The target is the cell division protein ZapA from Bacteroidota: MNEKLAIKLKVLERTYPLRIEWNEEEKLREAAKRINDLVLRFKEHYADKDNQDLLTMACLQFASKVLDLETKQEQNNVEKHIDALCEDLDEFLKLNQ

The starting binder is an antibody Fv, with heavy and light chains each numbered sequentially: VH: QVQLVQSGAEVKKPGSSVKVSCKASGGSIRDGTFSWVRQAPGQGLEWMGWIDPEFGFTNYAQKFQGRVIITADESSNTAYMELNSLKSEDTAVYYCAKTEDEEDEYGIIAFNGKLDIWGQGTMVTVSS VL: DIVLTQTPLSLPVSLGDQASISCRSSQSVRQSYGYTFFHWYLQKPGQSPKLLIYKVSNRASGVPDRFSGSGSGTDFTLKISRVEAEDLGVYFCSQVSYNERVTFGAGTKLELK

Computed backbone of the complex, before any changes:
């Protein structure tokens, strides 16, 4: 609790040192699994690419998905605003006959 | 197949320092974590600290913080433990022990404290 | 630091007996994504400790199936179904805390009556 965990993450043939909060361990493990699974799929499909290329491809895919999710969240927020305005307008119209 | 061979017994005076070596063979020191554990005569086991030689991470038991220095030399495949300001109660057999790195299904390697390879022990006697 | 309390401290047996050693921790031991970092060691006279059981219930290489480990949370147990002469010695439990520090129990001496 007063110290971070010292762990190592292996991706392809390289190991990376990390210091993390112990309560973030579950999230890190899931992220690591998704990265490792995707990079392995790319390696099987693009056998001639080096490890930097494979990691860059994985980063682009995850970044694109984050952008898609952010766009969807913004659209949902606008829809909630519109729904609230429509409810307010309906309330107003009832009061004016 | 990995074996740990420690340096020989030492007799020390109070207030001095001791440095015990632990040489690995049959595997690289880089592929695991090294712990130092001591055992006073007729007593149980007391963990002192560990080192990850690959990245130089160390962690020391609170009791030994400030007195113990654990190091590793990859070129000689040897781990070291230095204990300073020796007292008579530091008389003990000092063991090195290795935890081999185990990657889990997520690609994570974390210290799990599984001490599966032990050195033969080094007797350090502190007497005036 | 987490304190491990072993009971009994001395366990006299006859060969062929069942034996059970308890280890209780002062706090829950570290659990990392389904793994509990709790281990058992056997130290025979004049020898270094040897790993016996790791991660609660997994037998180390070469350890006979008469040894079994169990437990969760704060309570852990080592059982020997039929004690043999080679099993005599001192048994230590150990754990790894969330600050990555190791502690051991005080030991349980398994000895002949």

The site spans ZapA's strands, around Leu5 to Lys10 and Thr15 to Ile20, and a helix face from Glu25 to Asn36. The heavy chain's CDR-H3 loop pairs backbone to backbone with ZapA Lys8 and Lys10, while heavy Asp52, Glu54 and Asp101 form salt bridges with Lys8. The light chain meets the strand near Leu5 and the helix near Glu25. All structures and outcomes here are inferred from computational predictions, not measured.

What happens when a candidate combines heavy p.Phe55Met and p.Ile108Val? Phe55, in CDR-H2, rests on ZapA Lys8, Thr15 and Pro17, and Ile108 sits against Ile7, Leu9, Leu28 and Arg29.

Result: The pair is predicted to be neutral, so the starting design remains the incumbent, the best so far. Met55 trades Thr15 for Ala6 and Ile7, while the shorter Val108 keeps only Ile7 and Arg29. Both positions may tolerate other hydrophobic shapes, or the effects may cancel.

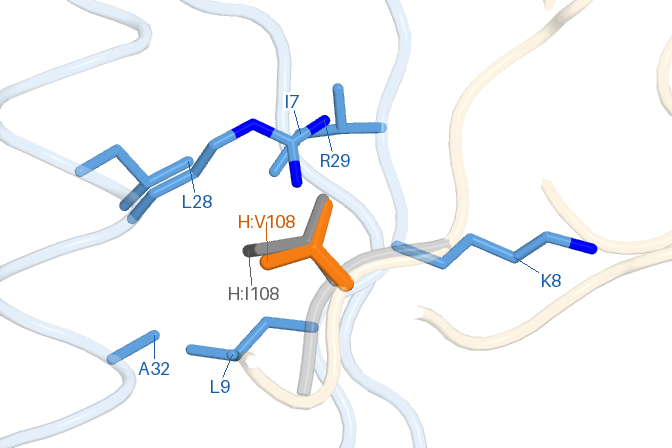
Heavy p.Ile108Val near ZapA Ile7, Leu9, Leu28 and Arg29, with the old side chain gray, the new one orange and target residues blue. These views use one predicted model apiece and draw its polar contacts as dashes; a bond that most other predictions lack is treated as absent in the text.

How do light p.Tyr33Lys and p.Glu100Ser fare together? Tyr33, in CDR-L1, lies against ZapA Glu26 and Arg29. Glu100, in CDR-L3, touches Leu5 and Ala6 and hydrogen bonds to the Ala6 backbone.

Result: Predicted binding is weaker, and the model cannot place the antibody reliably. Lysine may be repelled by Arg29, or serine may be too short to reach Ala6; this candidate cannot separate the two.

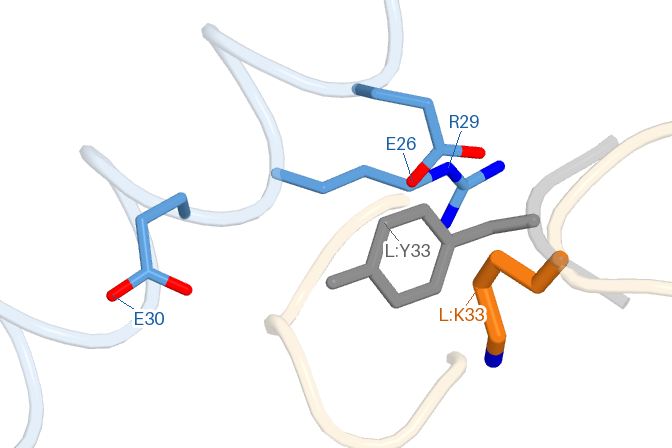
Light p.Tyr33Lys beside ZapA Glu26, Arg29 and Glu30.

What does heavy p.Tyr106Leu do? This CDR-H3 tyrosine lies along ZapA Arg29 and Lys33, with a backbone hydrogen bond to Asn36.

Result: The mutation is predicted to be deleterious and leaves no trustworthy bound structure. A broad aromatic ring probably suits those long, positively charged side chains better than a branched leucine does.

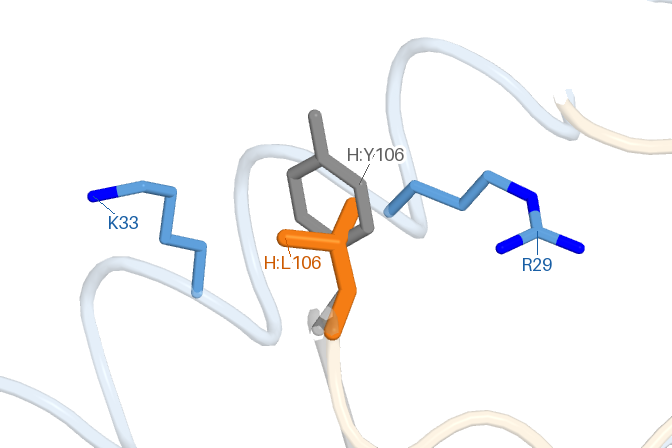
Heavy p.Tyr106Leu with ZapA Arg29 and Lys33.

What follows from heavy p.Asp52Glu with light p.Tyr33Glu? Asp52 forms a salt bridge with ZapA Lys8, and Tyr33 contacts Glu26 and Arg29.

Result: Predicted affinity holds about steady, and the incumbent stays. Glu52 preserves the bridge and leans on Lys8, while Glu33 pairs with Arg29. Light Arg30 also ends up near Arg29, where repulsion may offset the new attraction.

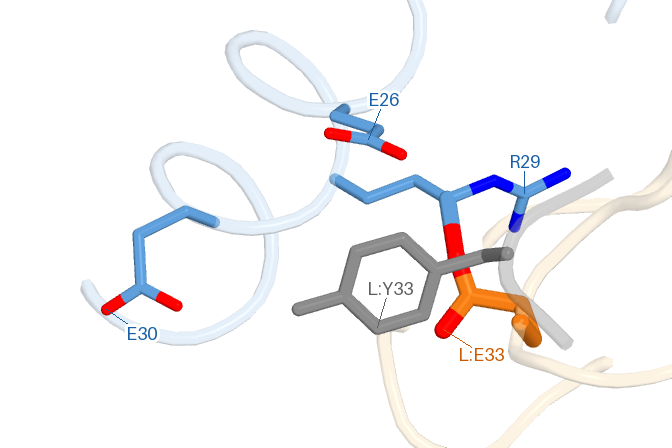
Light p.Tyr33Glu among ZapA Glu26, Arg29 and Glu30.

How does light p.Glu100Gln compare? The glutamate sits against ZapA Leu5 and Ala6 and bonds to the Ala6 backbone.

Result: Predicted affinity rises, and this candidate becomes the incumbent. Gln100 retains the backbone bond, though with less packing in this model. An uncharged amide of similar length is probably easier to bury there, and it can donate hydrogen bonds as well as accept them.

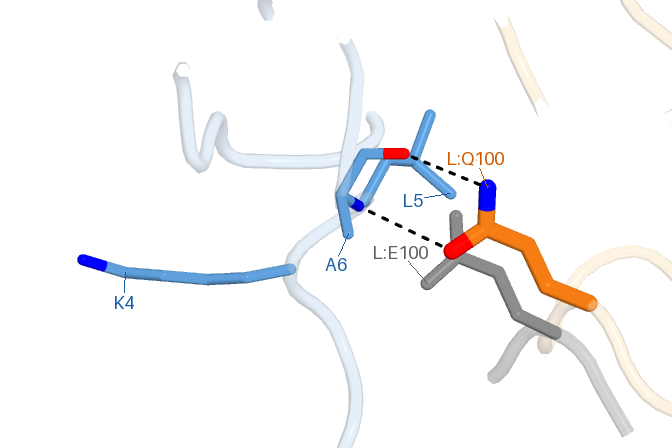
Light p.Glu100Gln next to ZapA Lys4, Leu5 and Ala6.

What about light p.Ser32Ile? In the incumbent, this CDR-L1 serine hydrogen bonds to ZapA Glu25.

Result: The mutation is predicted to be neutral and is not kept. Ile32 lies against Glu25 and Arg29, so added packing may compensate for the missing hydroxyl.

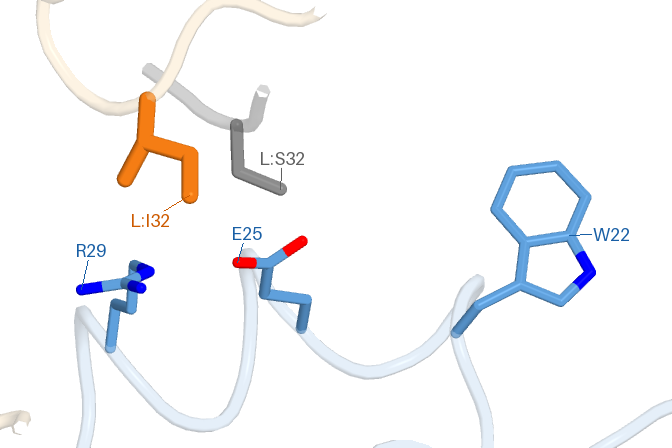
Light p.Ser32Ile near ZapA Trp22, Glu25 and Arg29.

What comes of pairing heavy p.Phe34Tyr with light p.Tyr33Phe? Phe34, in CDR-H1, has no consistent contact with ZapA. Tyr33 touches Glu26 and Arg29 and here also bonds to the Glu26 backbone.

Result: Predicted binding is stronger, and both mutations enter the incumbent. Tyr34 likewise makes no lasting target contact, while Phe33 keeps Arg29 and lets go of Glu26. The contacts do not explain the gain, and neither mutation can be credited alone.

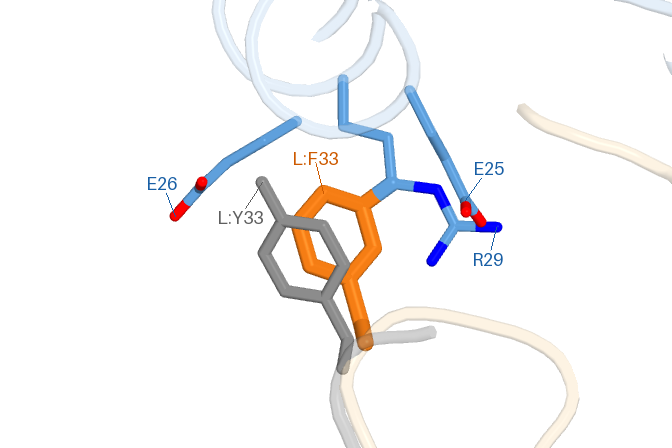
Light p.Tyr33Phe with ZapA Glu25, Glu26 and Arg29.

What is the effect of heavy p.Asp104Leu? This CDR-H3 aspartate forms a salt bridge with ZapA Arg29 in the starting design but only grazes it in the incumbent.

Result: The mutation is predicted to be strongly beneficial and is carried forward. Leu104 has no stable target contact itself, but other contacts shift. Heavy Glu105 now bridges to Arg29, heavy Tyr106 reaches Ala32 and light Phe33 meets Ile7, while heavy Glu103 stops resting on Lys10. Removing a charge from this very acidic loop may let it settle into a better fit.

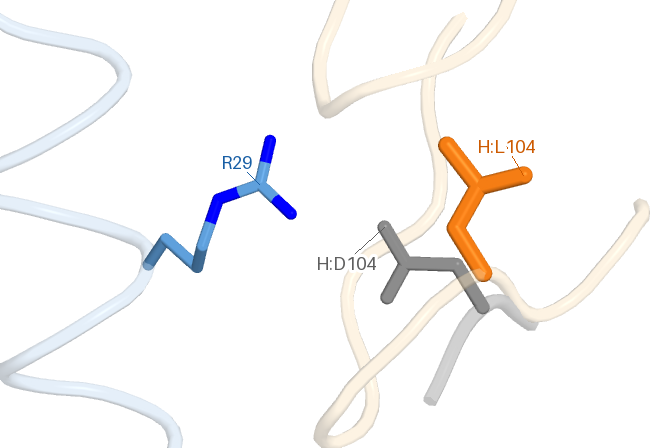
Heavy p.Asp104Leu and ZapA Arg29.

How does a candidate with light p.Phe33Leu and p.Gln100Trp behave? Phe33 now nestles against ZapA Ile7, Glu25 and Leu28. Gln100 touches Leu5 and Ala6 and bonds to the Ala6 backbone.

Result: Predicted affinity falls sharply, with no dependable model of the complex. Leucine may underfill the space the ring occupied, and tryptophan may crowd the strand and forfeit the amide's bond. Either or both could be responsible.

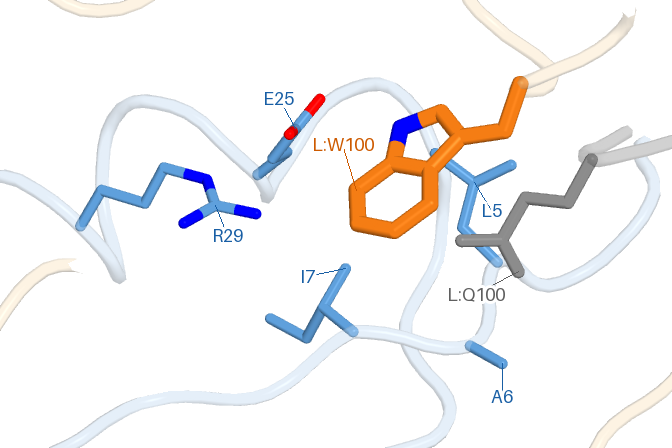
Light p.Gln100Trp near ZapA Leu5, Ala6, Ile7, Glu25 and Arg29.

What happens with heavy p.Gly107Met? This CDR-H3 glycine pairs its backbone with that of ZapA Lys10.

Result: Predicted binding is far weaker, and the antibody's placement becomes uncertain. There may be little room for a side chain where strand and helix meet, or the loop may need backbone angles that favor glycine.

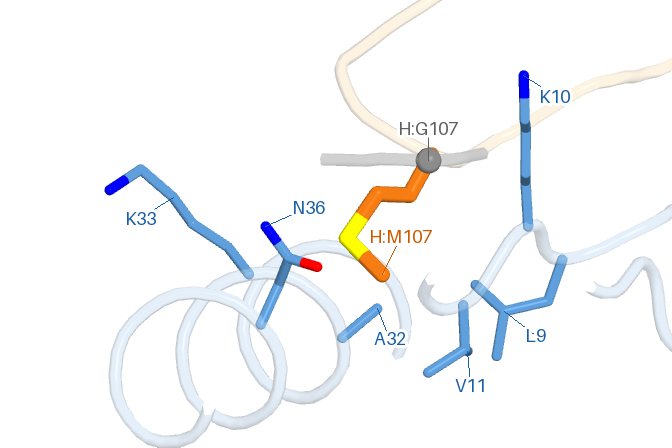
Heavy p.Gly107Met amid ZapA Leu9, Lys10, Val11, Ala32, Lys33 and Asn36.

How does light p.Phe33Trp fare? The phenylalanine contacts ZapA Ile7, Glu25 and Leu28.

Result: The mutation is predicted to be deleterious. Trp33 keeps those neighbors and adds Ile20 and Arg29, but light Ser32 loses its bond to Glu25. The larger ring may push its loop out of position, so touching more of the target need not mean fitting it better.

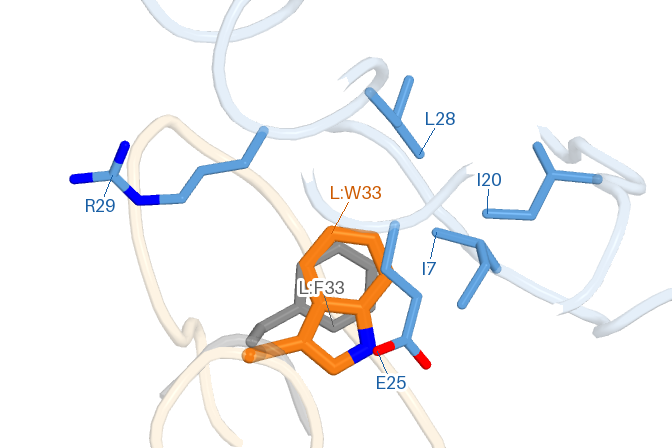
Light p.Phe33Trp with ZapA Ile7, Ile20, Glu25, Leu28 and Arg29.

What does heavy p.Gly107Asn do? The glycine's contact is again its backbone hydrogen bond with ZapA Lys10.

Result: Predicted affinity drops steeply. Asn107 keeps that bond and adds side-chain bonding and packing at Lys10. Elsewhere, however, heavy Glu54 loses its bridge to Lys8, heavy Asp52 no longer rests on Lys8, and light Ser32 releases Glu25. As with methionine, the likely problem is fitting a side chain here, which seems to shift the wider interface.

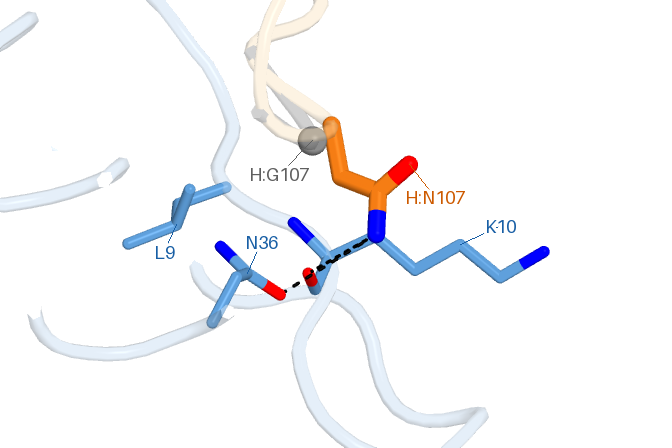
Heavy p.Gly107Asn beside ZapA Leu9, Lys10 and Asn36.

How does light p.Ser32Ile behave in the current incumbent? The serine still hydrogen bonds to ZapA Glu25.

Result: Predicted binding is again about the same, and serine stays. This time Ile32 meets Leu5, light Phe33 gains Leu5 and Ile20, and heavy Glu105 leans on Arg29, while heavy Phe57 leaves Arg19. The serine's bond appears replaceable by packing.

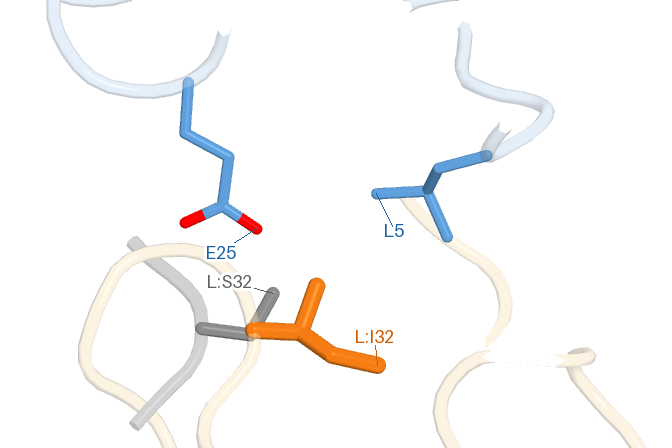
Light p.Ser32Ile with ZapA Leu5 and Glu25.

What about light p.Asn99Ser? This CDR-L3 asparagine only brushes ZapA Glu3 and Leu5.

Result: The mutation is predicted to be neutral, leaving the incumbent in place. Ser99 just skims Glu3, consistent with a peripheral position that contributes little.

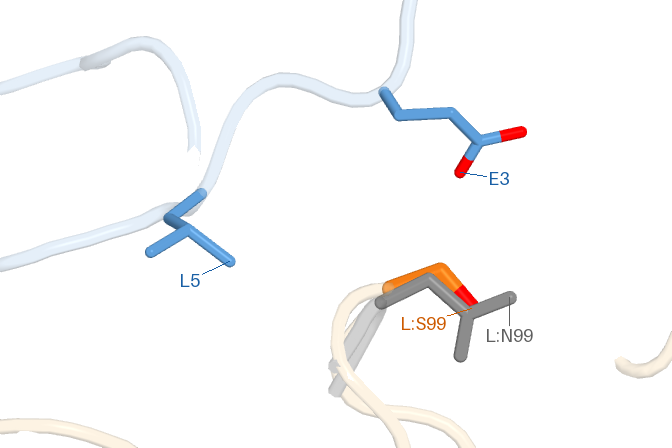
Light p.Asn99Ser near ZapA Glu3 and Leu5.

What follows from light p.Arg30Phe? This CDR-L1 arginine makes glancing contact with ZapA Trp22.

Result: Predicted affinity is essentially unchanged, so the mutation is not adopted. Phe30 rests on Glu25, light Phe33 gains a backbone bond to Glu25, and heavy Glu105 lies against Arg29. These additions may be too exposed to matter.

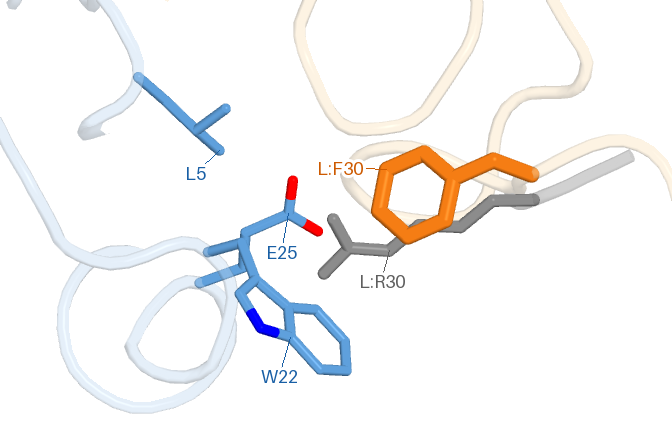
Light p.Arg30Phe with ZapA Leu5, Trp22 and Glu25.

The best design overall carries heavy p.Phe34Tyr and p.Asp104Leu with light p.Tyr33Phe and p.Glu100Gln. Its predicted binding is far stronger than that of the starting design, and its interface is modelled with confidence.

Its sequence is: VH: QVQLVQSGAEVKKPGSSVKVSCKASGGSIRDGTYSWVRQAPGQGLEWMGWIDPEFGFTNYAQKFQGRVIITADESSNTAYMELNSLKSEDTAVYYCAKTEDEELEYGIIAFNGKLDIWGQGTMVTVSS VL: DIVLTQTPLSLPVSLGDQASISCRSSQSVRQSFGYTFFHWYLQKPGQSPKLLIYKVSNRASGVPDRFSGSGSGTDFTLKISRVEAEDLGVYFCSQVSYNQRVTFGAGTKLELK

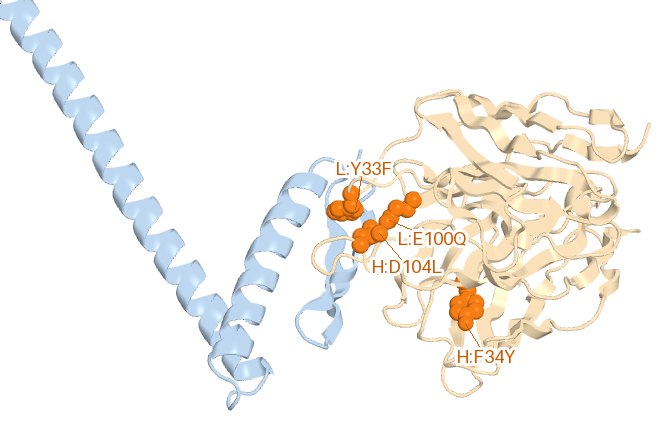
The final complex, with ZapA pale blue, the antibody pale orange and side chains that differ from the start shown as orange spheres.

Against ZapA, the predictions favor a CDR-H3 that pairs with the target's strand through the backbones of heavy Gly107 and Ile109, with glycine kept at 107. Acidic side chains at heavy 52, 54 and 101 surround ZapA Lys8, and heavy Phe55 and Phe57 cover the strands around Pro17. On the helix, the favored arrangement has aromatic heavy Tyr106 along Arg29 and Lys33, a hydrophobic residue at heavy 108, and heavy Glu105 paired with Arg29. Heavy 104 does better as leucine than aspartate, apparently through an indirect effect on its loop.

On the light chain, the predictions favor a phenylalanine-sized ring at 33 against ZapA Ile7 and Leu28, and an uncharged glutamine at 100 bonded to the Ala6 backbone. Light 30, 32 and 99 tolerate the substitutions tried, without gain. The changes to avoid are methionine or asparagine at heavy 107, leucine at heavy 106, tryptophan at light 33, and the light 33 and 100 pairings of lysine with serine or leucine with tryptophan.